Designing a Minibinder for a Kazal-like Domain

The target, a Kazal-like domain-containing protein from Myxococcia, presented a site made largely of loops, with short stretches of strand and helix. Many of its side chains were small. Such a surface poses a chemical problem: it offers little bulk to grip, and any polar group that a binder covers gives up its hydrogen bonds to water.

Target sequence: MRHRGLCQDPGQASAGAVGASCGVAGAAKCATGLFCKFPSSARCGATNKPGKCQPRPQACTADYDPVCGCDGKTYANACSAQAAGVSIKSKGGCTAP

Starting binder, 82 residues: QHLSESELIHIIMNDVATIVNTDSEKEARESINTIIDIIRSSRGGLKRKLKRDYRKFIKKAAKEKNAKPERIRLLKEVYKRL

Predicted structure:
């Protein structure tokens, strides 16, 4: 009887590596220098859709195009949020509570 | 050691984004003081570039739908004094 993986990707043996699933129950933490990047549809992990481990940018252009990070803080651009290890919740600055 | 031009520009850019969006008066004050310190401690061509980019960021921030108008005014007043 063959078991089906529910949260699998091809890189199962390389947990925490670039492209590995993250940010859901049972997933390993991303390796040093990476961050868990969620697609917008994942709502920063609230929908139980996994993110993927991606490298943190080491340098960013100075383009002012603000985004709301998954930590609830506004970043000047997506690259700045990702360099801080924070995935993007939405385009534009965070809306006030 | 000195922060690079790029690093200083990014600090200013992120501080502008913080100032116009944060609900925290303390965070806004700390961020504006950082911008002031960076530009006033800079000299010559670097200072001119930092002021130019700071003005550019204010203009872009003023177009944000959710940017707080009083924080835009604060940024503009600081620019005039630099």
């Amino acid at each position: 009887m063959r078991h089906r993986g529910l949260c699998q990707d091809p890189g199962q043996a390389s947990a925490g590596a670039v492209g590995a699933s993250c940010g859901v129950a049972g997933a390993a933490k991303c390796a040093t220098g990476l961050f868990c990047k969620f697609p917008s549809s994942a709502r920063c992990g609230a929908t139980n859709k996994p993110g993927k481990c991606q490298p943190r940018p080491q340098a960013c252009t100075a383009d002012y195009d603000p985004v709301c990070g998954c930590d609830g803080k506004t970043y000047a651009n997506a690259c700045s949020a990702q360099a801080a290890g924070v995935s993007i919740k939405s385009k534009g600055g965070c809306t006030a509570p | 050691q000195h922060l690079s031009e790029s690093e200083l520009i990014h600090i200013i850019m992120n501080d502008v984004a913080t100032i116009v969006n944060t609900d925290s008066e303390k965070e806004a004050r700390e961020s504006i003081n950082t911008i002031i310190d960076i530009i006033r401690s800079s000299r010559g061509g670097l200072k001119r570039k930092l002021k130019r980019d700071y003005r550019k960021f204010i203009k872009k921030a003023a177009k944000e739908k959710n940017a707080k108008p009083e924080r835009i005014r604060l940024l503009k007043e600081v620019y005039k004094r630099l």

Initially, the binder's first helix met the target through H10, M13, N14, V16, A17 and N21. Its F57, K60 and A61 in the third helix, and E64 in the following loop, gathered around target Y64. All structures and binding changes described here were computed, not measured in the laboratory. Each variant was made from the best design so far, called the incumbent, and mutations always refer to the binder.

Variant 1. V16D and K60F replaced two residues that rested against target Y64 from different helices. Predicted binding moved sharply downward, and the starting design remained the incumbent. The variant had no reliable placement on the target. Burying a carboxylate in place of valine may have been costly, but that effect could not be separated from the loss of lysine.

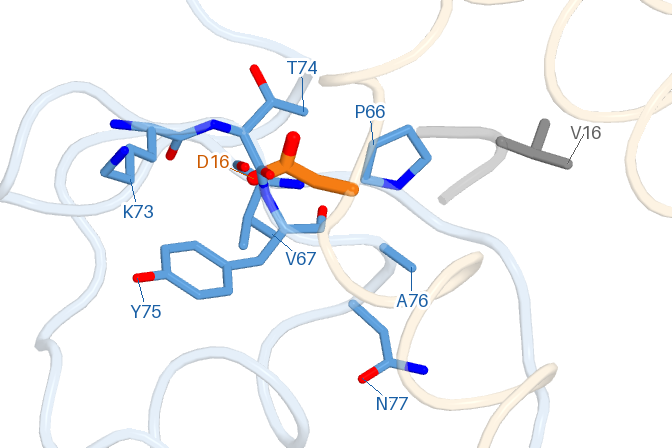
V16D overlaid on the earlier pose near target T74, Y75 and A76, with the old side chain gray, the new one orange and target residues blue. Each close-up shows one of several predicted models, with close polar atoms joined by dashes; the text goes by what most predictions agree on, which may be fewer bonds.

Variant 2. K60V alone changed the lysine lying against target Y64. Modelled binding was severely impaired, and the mutation was dropped. No dependable complex emerged. A short, branched valine probably could not reproduce the reach of lysine's flexible chain.

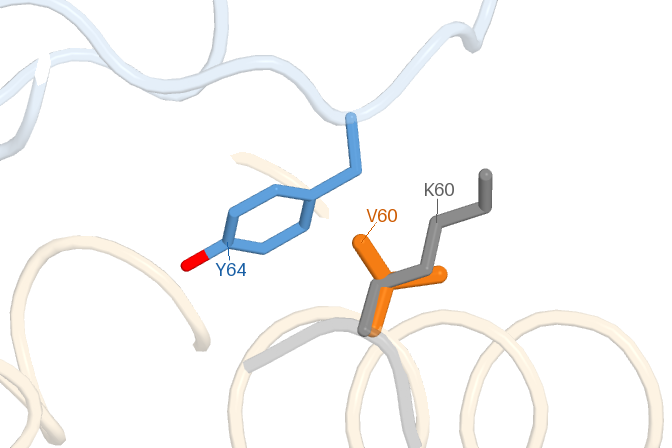
K60V beside target Y64.

Variant 3. A61V enlarged a third-helix alanine that also touched target Y64. This binder was predicted to outbind the incumbent and took its place. Valine kept the tyrosine contact, but the pose shifted. Binder N14 gained packing against target Y75 and a hydrogen bond to the S80 backbone, while binder H10 left target T61 and A62 and reached A59. The added bulk seemingly reseated the first helix more favorably.

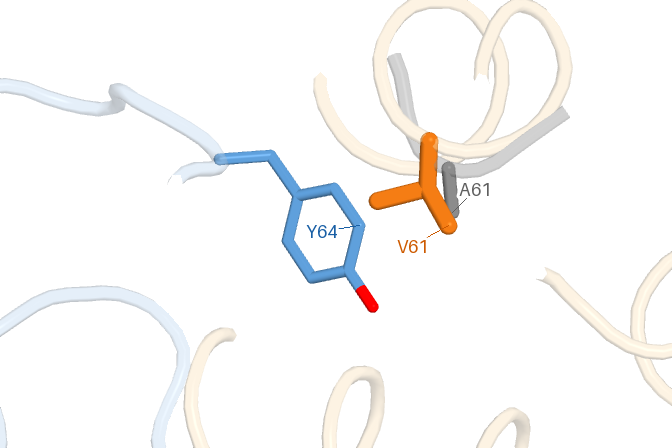
A61V beside target Y64, with the old binder overlaid on the new pose.

Variant 4. F57H and K60S altered the third helix, where phenylalanine covered target A62, Y64 and A76, and lysine touched Y64 and hydrogen-bonded to the A62 backbone. Expected binding fell steeply, so neither was kept. The binder found no convincing position, perhaps because both replacements withdrew nonpolar surface from around the tyrosine.

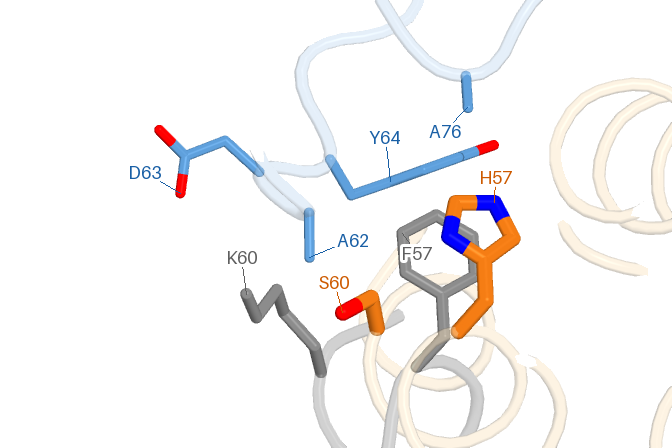
F57H and K60S near target A62, D63, Y64 and A76.

Variant 5. N21E, D23T and E27D came together. Binder N21 had hydrogen-bonded to target Y64 and touched T74, while binder D23 and E27 grazed target A96 and K73, respectively. Computed binding was impaired, and the incumbent stood. E21 kept its predecessor's contacts and added target P66 and G93, but binder H10 and N14 lost their bonds to the backbones of target C60 and S80. Gains at one end of the helix may have cost more at the other.

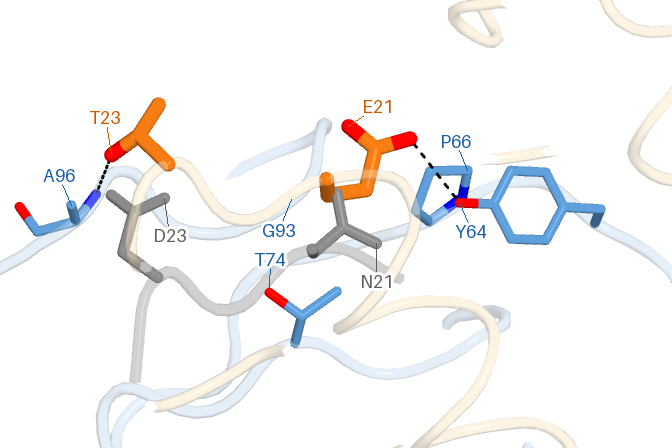
N21E and D23T among target Y64, P66, T74, G93 and A96.

Variant 6. N14D was paired with V61I. The asparagine had lain against target Y75 and S80, hydrogen-bonding to the A76 and S80 backbones and the S80 side chain; the valine touched target Y64. The variant was predicted to underperform the incumbent by a wide margin and was discarded. Its placement was uncertain. Aspartate lacks asparagine's hydrogen-bond donor, a plausible cause, although isoleucine may also have crowded the tyrosine.

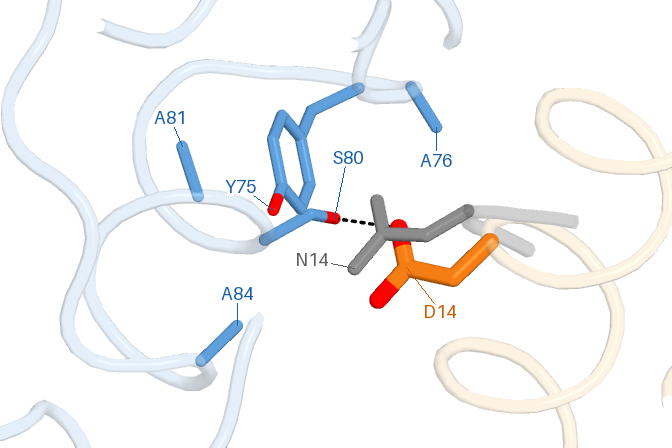
N14D near target Y75, A76 and S80.

Variant 7. S6K lengthened a first-helix residue that only brushed target Q58 and A59. The predicted direction of binding was downward, and serine stayed. Lysine made the same glancing contacts, which left the decline unexplained.

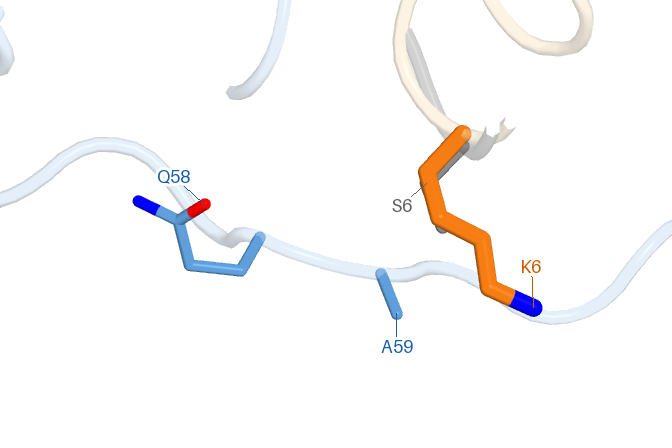
S6K beside target Q58 and A59.

Variant 8. N14L by itself replaced the amide bonded to target A76 and S80 with a hydrocarbon. Modelled binding was greatly impaired, and asparagine was retained. No trustworthy pose resulted. Since leucine is broadly similar in size, the missing hydrogen bonds were the likely cause.

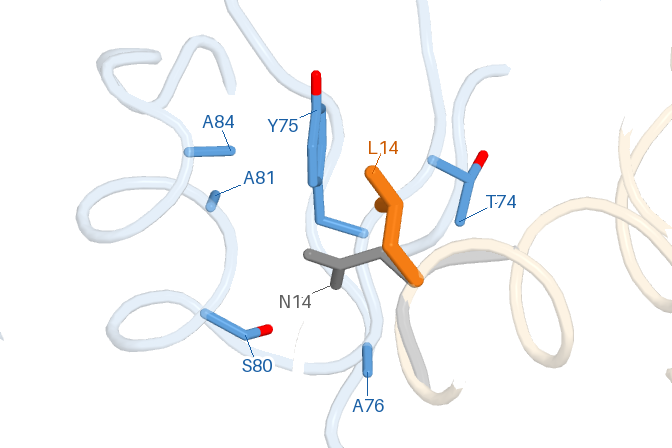
N14L overlaid on the earlier pose near target Y75, A76 and S80.

Variant 9. N14E exchanged the same asparagine, the partner of target A76 and S80, for a longer, acidic residue. This binder was expected to fall far short of the incumbent and was set aside. Again the complex was poorly defined. Polarity alone seemed insufficient, probably because a carboxylate cannot donate hydrogen bonds to backbone carbonyls.

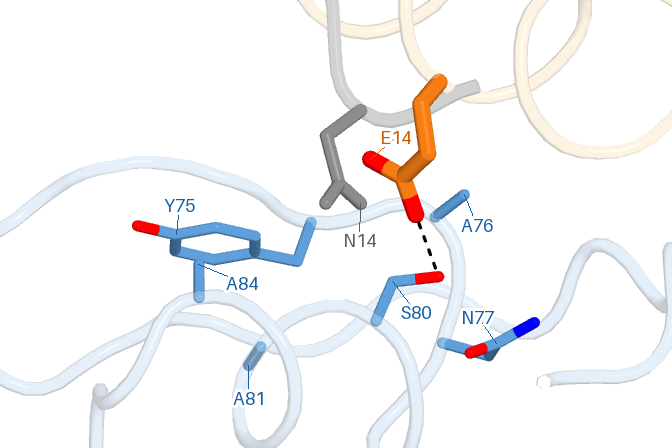
N14E near target Y75, A76, N77 and S80.

Variant 10. M13L, N14L and N21E changed first-helix residues that contacted target A62 and A76, the patch around S80, and Y64 and T74, respectively. Computed binding dropped sharply, and none was carried forward. No contacts could be assigned with confidence. N14L had been damaging alone, so little could be inferred about its companions.

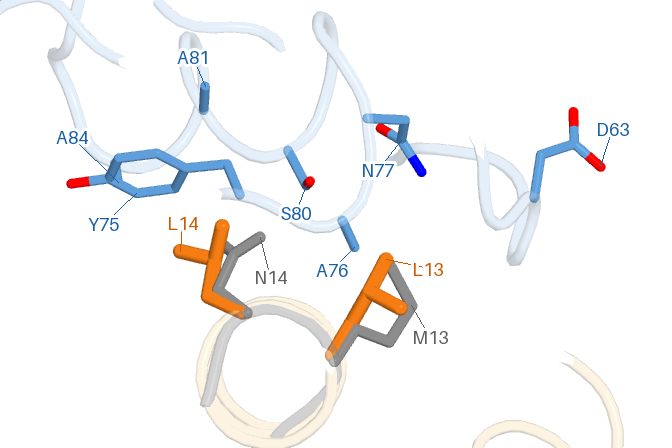
N14L and M13L overlaid on the earlier pose near target D63, A76 and S80.

Variant 11. N21W put a large aromatic group where asparagine had bonded to target Y64 and touched T74. Predicted binding was heavily impaired, leaving the incumbent in place. The binder had no clear seat on the target, possibly because the indole was too bulky to fit while preserving that hydrogen bond.

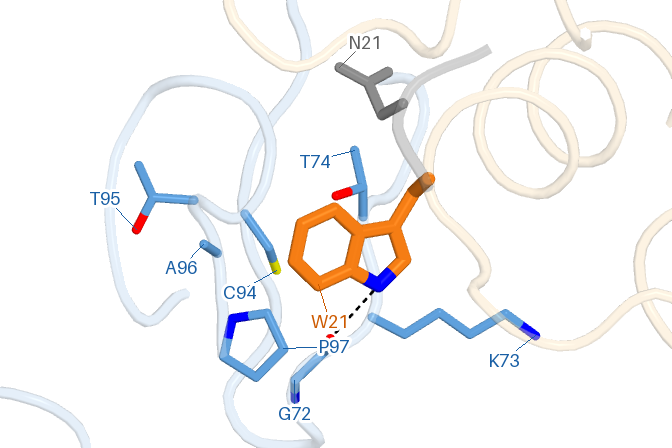
N21W near target K73, T74, C94 and A96.

Variant 12. A17S and D23S changed an alanine nestled against target T74, Y75 and A76 and a loop aspartate that skimmed target A96. The variant was predicted to trail the incumbent badly and was not kept. It yielded no credible pose. An unsatisfied hydroxyl in the alanine's close quarters could account for this, though neither mutation was tested alone.

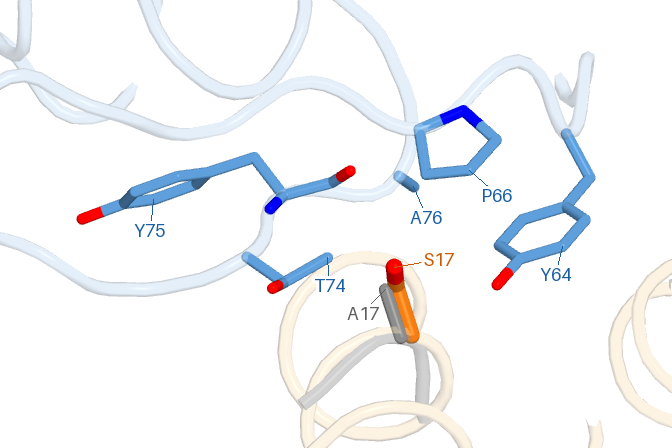
A17S overlaid on the earlier pose near target T74, Y75 and A76.

Variant 13. S6K, H10I and N66K were combined. The serine had grazed target Q58 and A59; the histidine touched target A59, C60 and A83 and bonded to the C60 backbone; the loop asparagine had no lasting contact. Expected binding moved upward, and all three entered the incumbent. Binder I10 gave up the hydrogen bond but extended its packing to target S80, binder K6 settled against target A59, and K66 stayed free. Isoleucine plausibly suited this mostly nonpolar patch, but its contribution was not isolated.

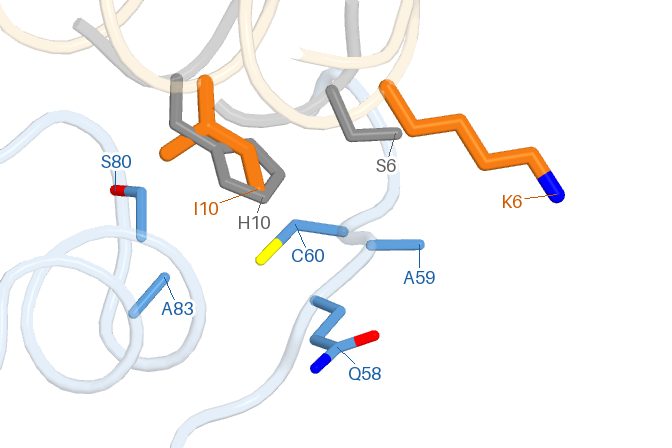
H10I and S6K near target Q58, A59, C60, S80 and A83.

Variant 14. F57Y and E64R altered two neighbors of target Y64, the phenylalanine also touching target A62. Computed binding was strongly impaired, and the pair was rejected. Both still touched the tyrosine, and arginine bonded to its backbone, but binder Y57 lost target A62 and binder N14 lost its bond to the target S80 side chain. The new hydrogen bond apparently did not repay these losses.

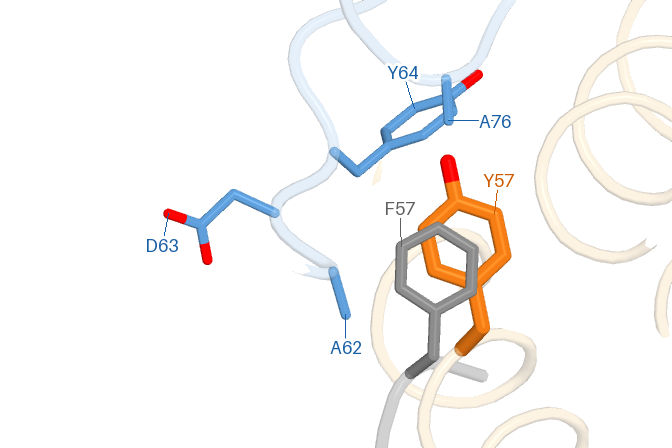
F57Y near target A62, D63, Y64 and A76.

Variant 15. I10E introduced a charge where isoleucine covered target A59, C60, S80 and A83. This binder was modelled as far weaker than the incumbent, so isoleucine remained. Glutamate only skimmed target C60 and A83. Although binder T18 gained a bond to the target T74 backbone, binder N14 lost all contact with target S80. The carboxylate probably resisted burial and loosened the next helical turn.

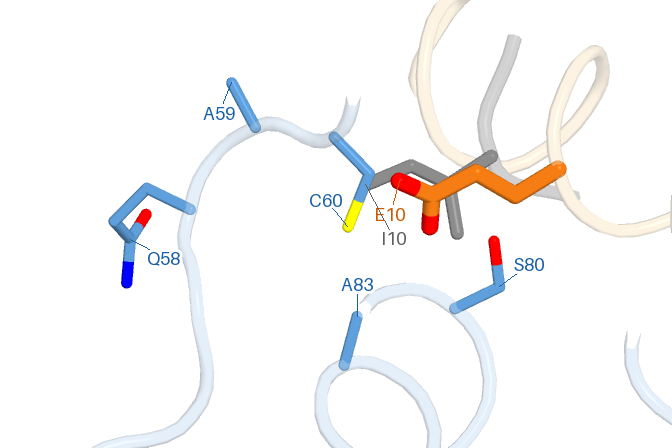
I10E near target A59, C60, S80 and A83.

Variant 16. N14L and A17M replaced the asparagine bonded to target A76 and S80 and the alanine against target Y75 and A76. Predicted binding turned steeply downward, and the incumbent was unchanged. No reliable arrangement was found. Losing the amide could have sufficed, so any crowding by methionine remained conjecture.

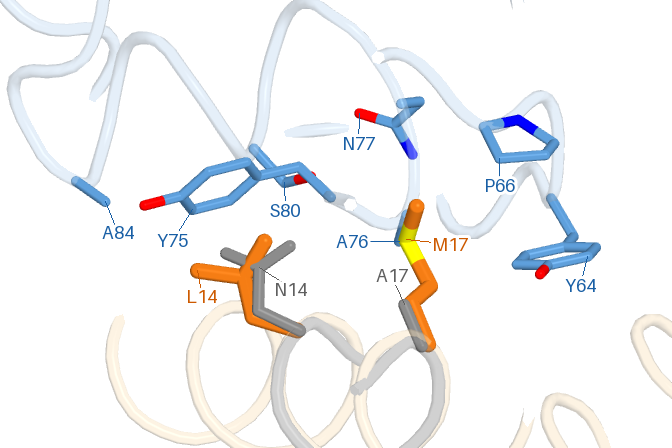
N14L and A17M overlaid on the earlier pose near target Y64, Y75, A76 and S80.

Variant 17. T18Q lengthened a first-helix residue that scarcely reached target T74, and E64D shortened the loop residue against target Y64. Modelled binding was improved, and this variant became the incumbent. Glutamine lay along target K73 and hydrogen-bonded to the T74 backbone, aspartate kept the tyrosine contact, and binder F57 regained target A76. The longer amide may have suited the exposed strand, although the gain belonged to the pair.

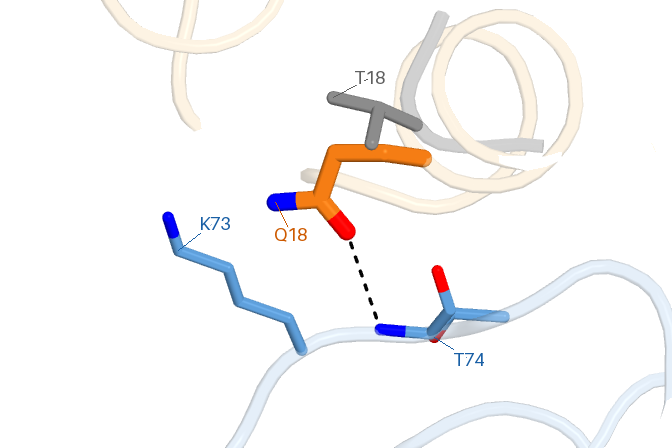
T18Q beside target K73 and T74.

Variant 18. F57Y, now alone, added a hydroxyl to the ring covering target A62, Y64 and A76. The variant was predicted roughly to match the incumbent and was not adopted. Tyrosine traded contact with target A76 for a bond to the D63 backbone, seemingly an even exchange. This cast suspicion on E64R in variant 14, though the backgrounds differed.

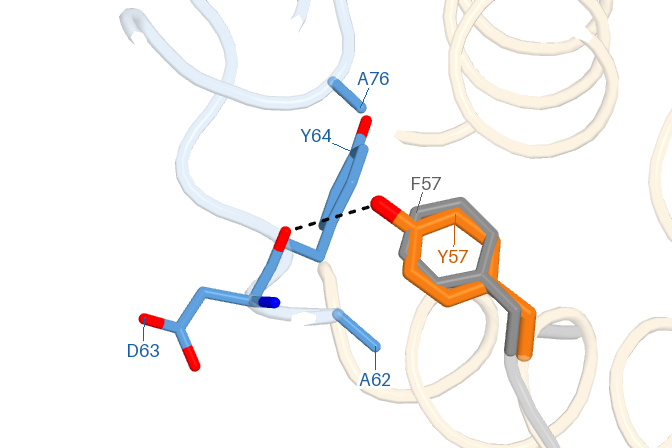
F57Y among target A62, D63, Y64 and A76.

Variant 19. I10S and Q18L replaced the isoleucine on target A59, C60, S80 and A83 and the glutamine at target K73 and T74. Expected binding declined greatly, and neither was retained. Serine merely brushed S80, and leucine kept K73 without the bond to T74. Binder N14 also lost its bond to the target S80 side chain. Lost packing and lost hydrogen bonds may both have contributed.

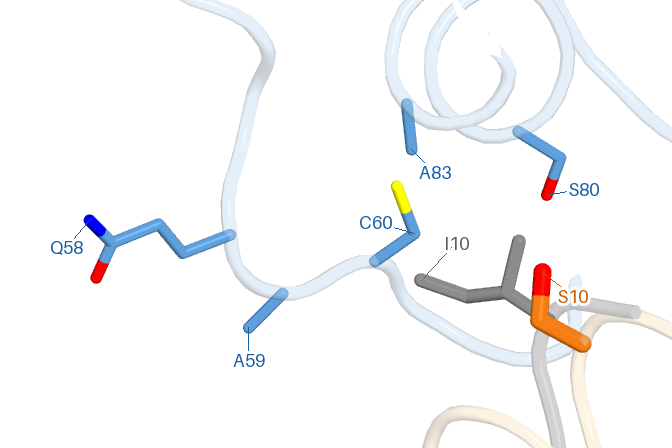
I10S near target A59, C60, S80 and A83.

The best design was variant 17, carrying S6K, H10I, T18Q, A61V, E64D and N66K. Its predicted binding was far better than that of the starting design, and its interface was modelled with confidence.

Final sequence: QHLSEKELIIIIMNDVAQIVNTDSEKEARESINTIIDIIRSSRGGLKRKLKRDYRKFIKKVAKDKKAKPERIRLLKEVYKRL

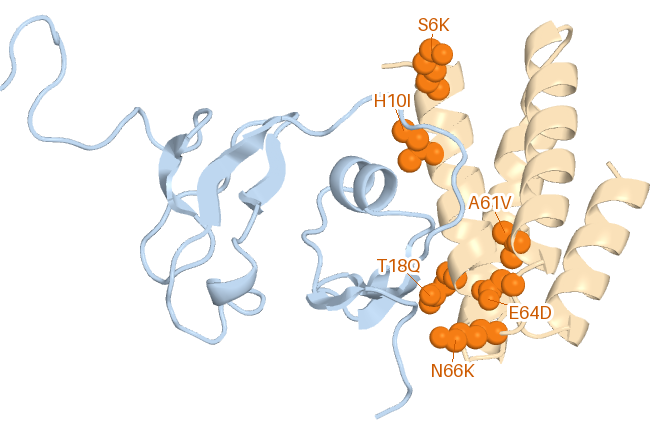
The final complex, with the target pale blue, the binder pale orange and side chains that differ from the start as orange spheres.

Overall, the predictions favored a first helix that combined close packing with amides directed at the target's backbone. The clearest preference was for asparagine at binder position 14, bridging target A76 and S80. Around it, the favored design placed nonpolar I10 on target A59, C60 and A83, small A17 against target Y75 and A76, and the amide of Q18 at the target T74 backbone. A second group held target Y64: binder N21 supplied a hydrogen bond, while an aromatic ring at 57 (phenylalanine or tyrosine), valine at 61 and aspartate at 64 supplied packing. Nearby, the long side chains of binder M13 and K60 reached target A62.

The predictions disfavored glutamate at binder positions 10 and 14, leucine at 14, tryptophan at 21 and valine at 60. Serine at 10 or 17, aspartate at 14 or 16, leucine at 18 and arginine at 64 were also suspect, though each was seen only alongside other mutations.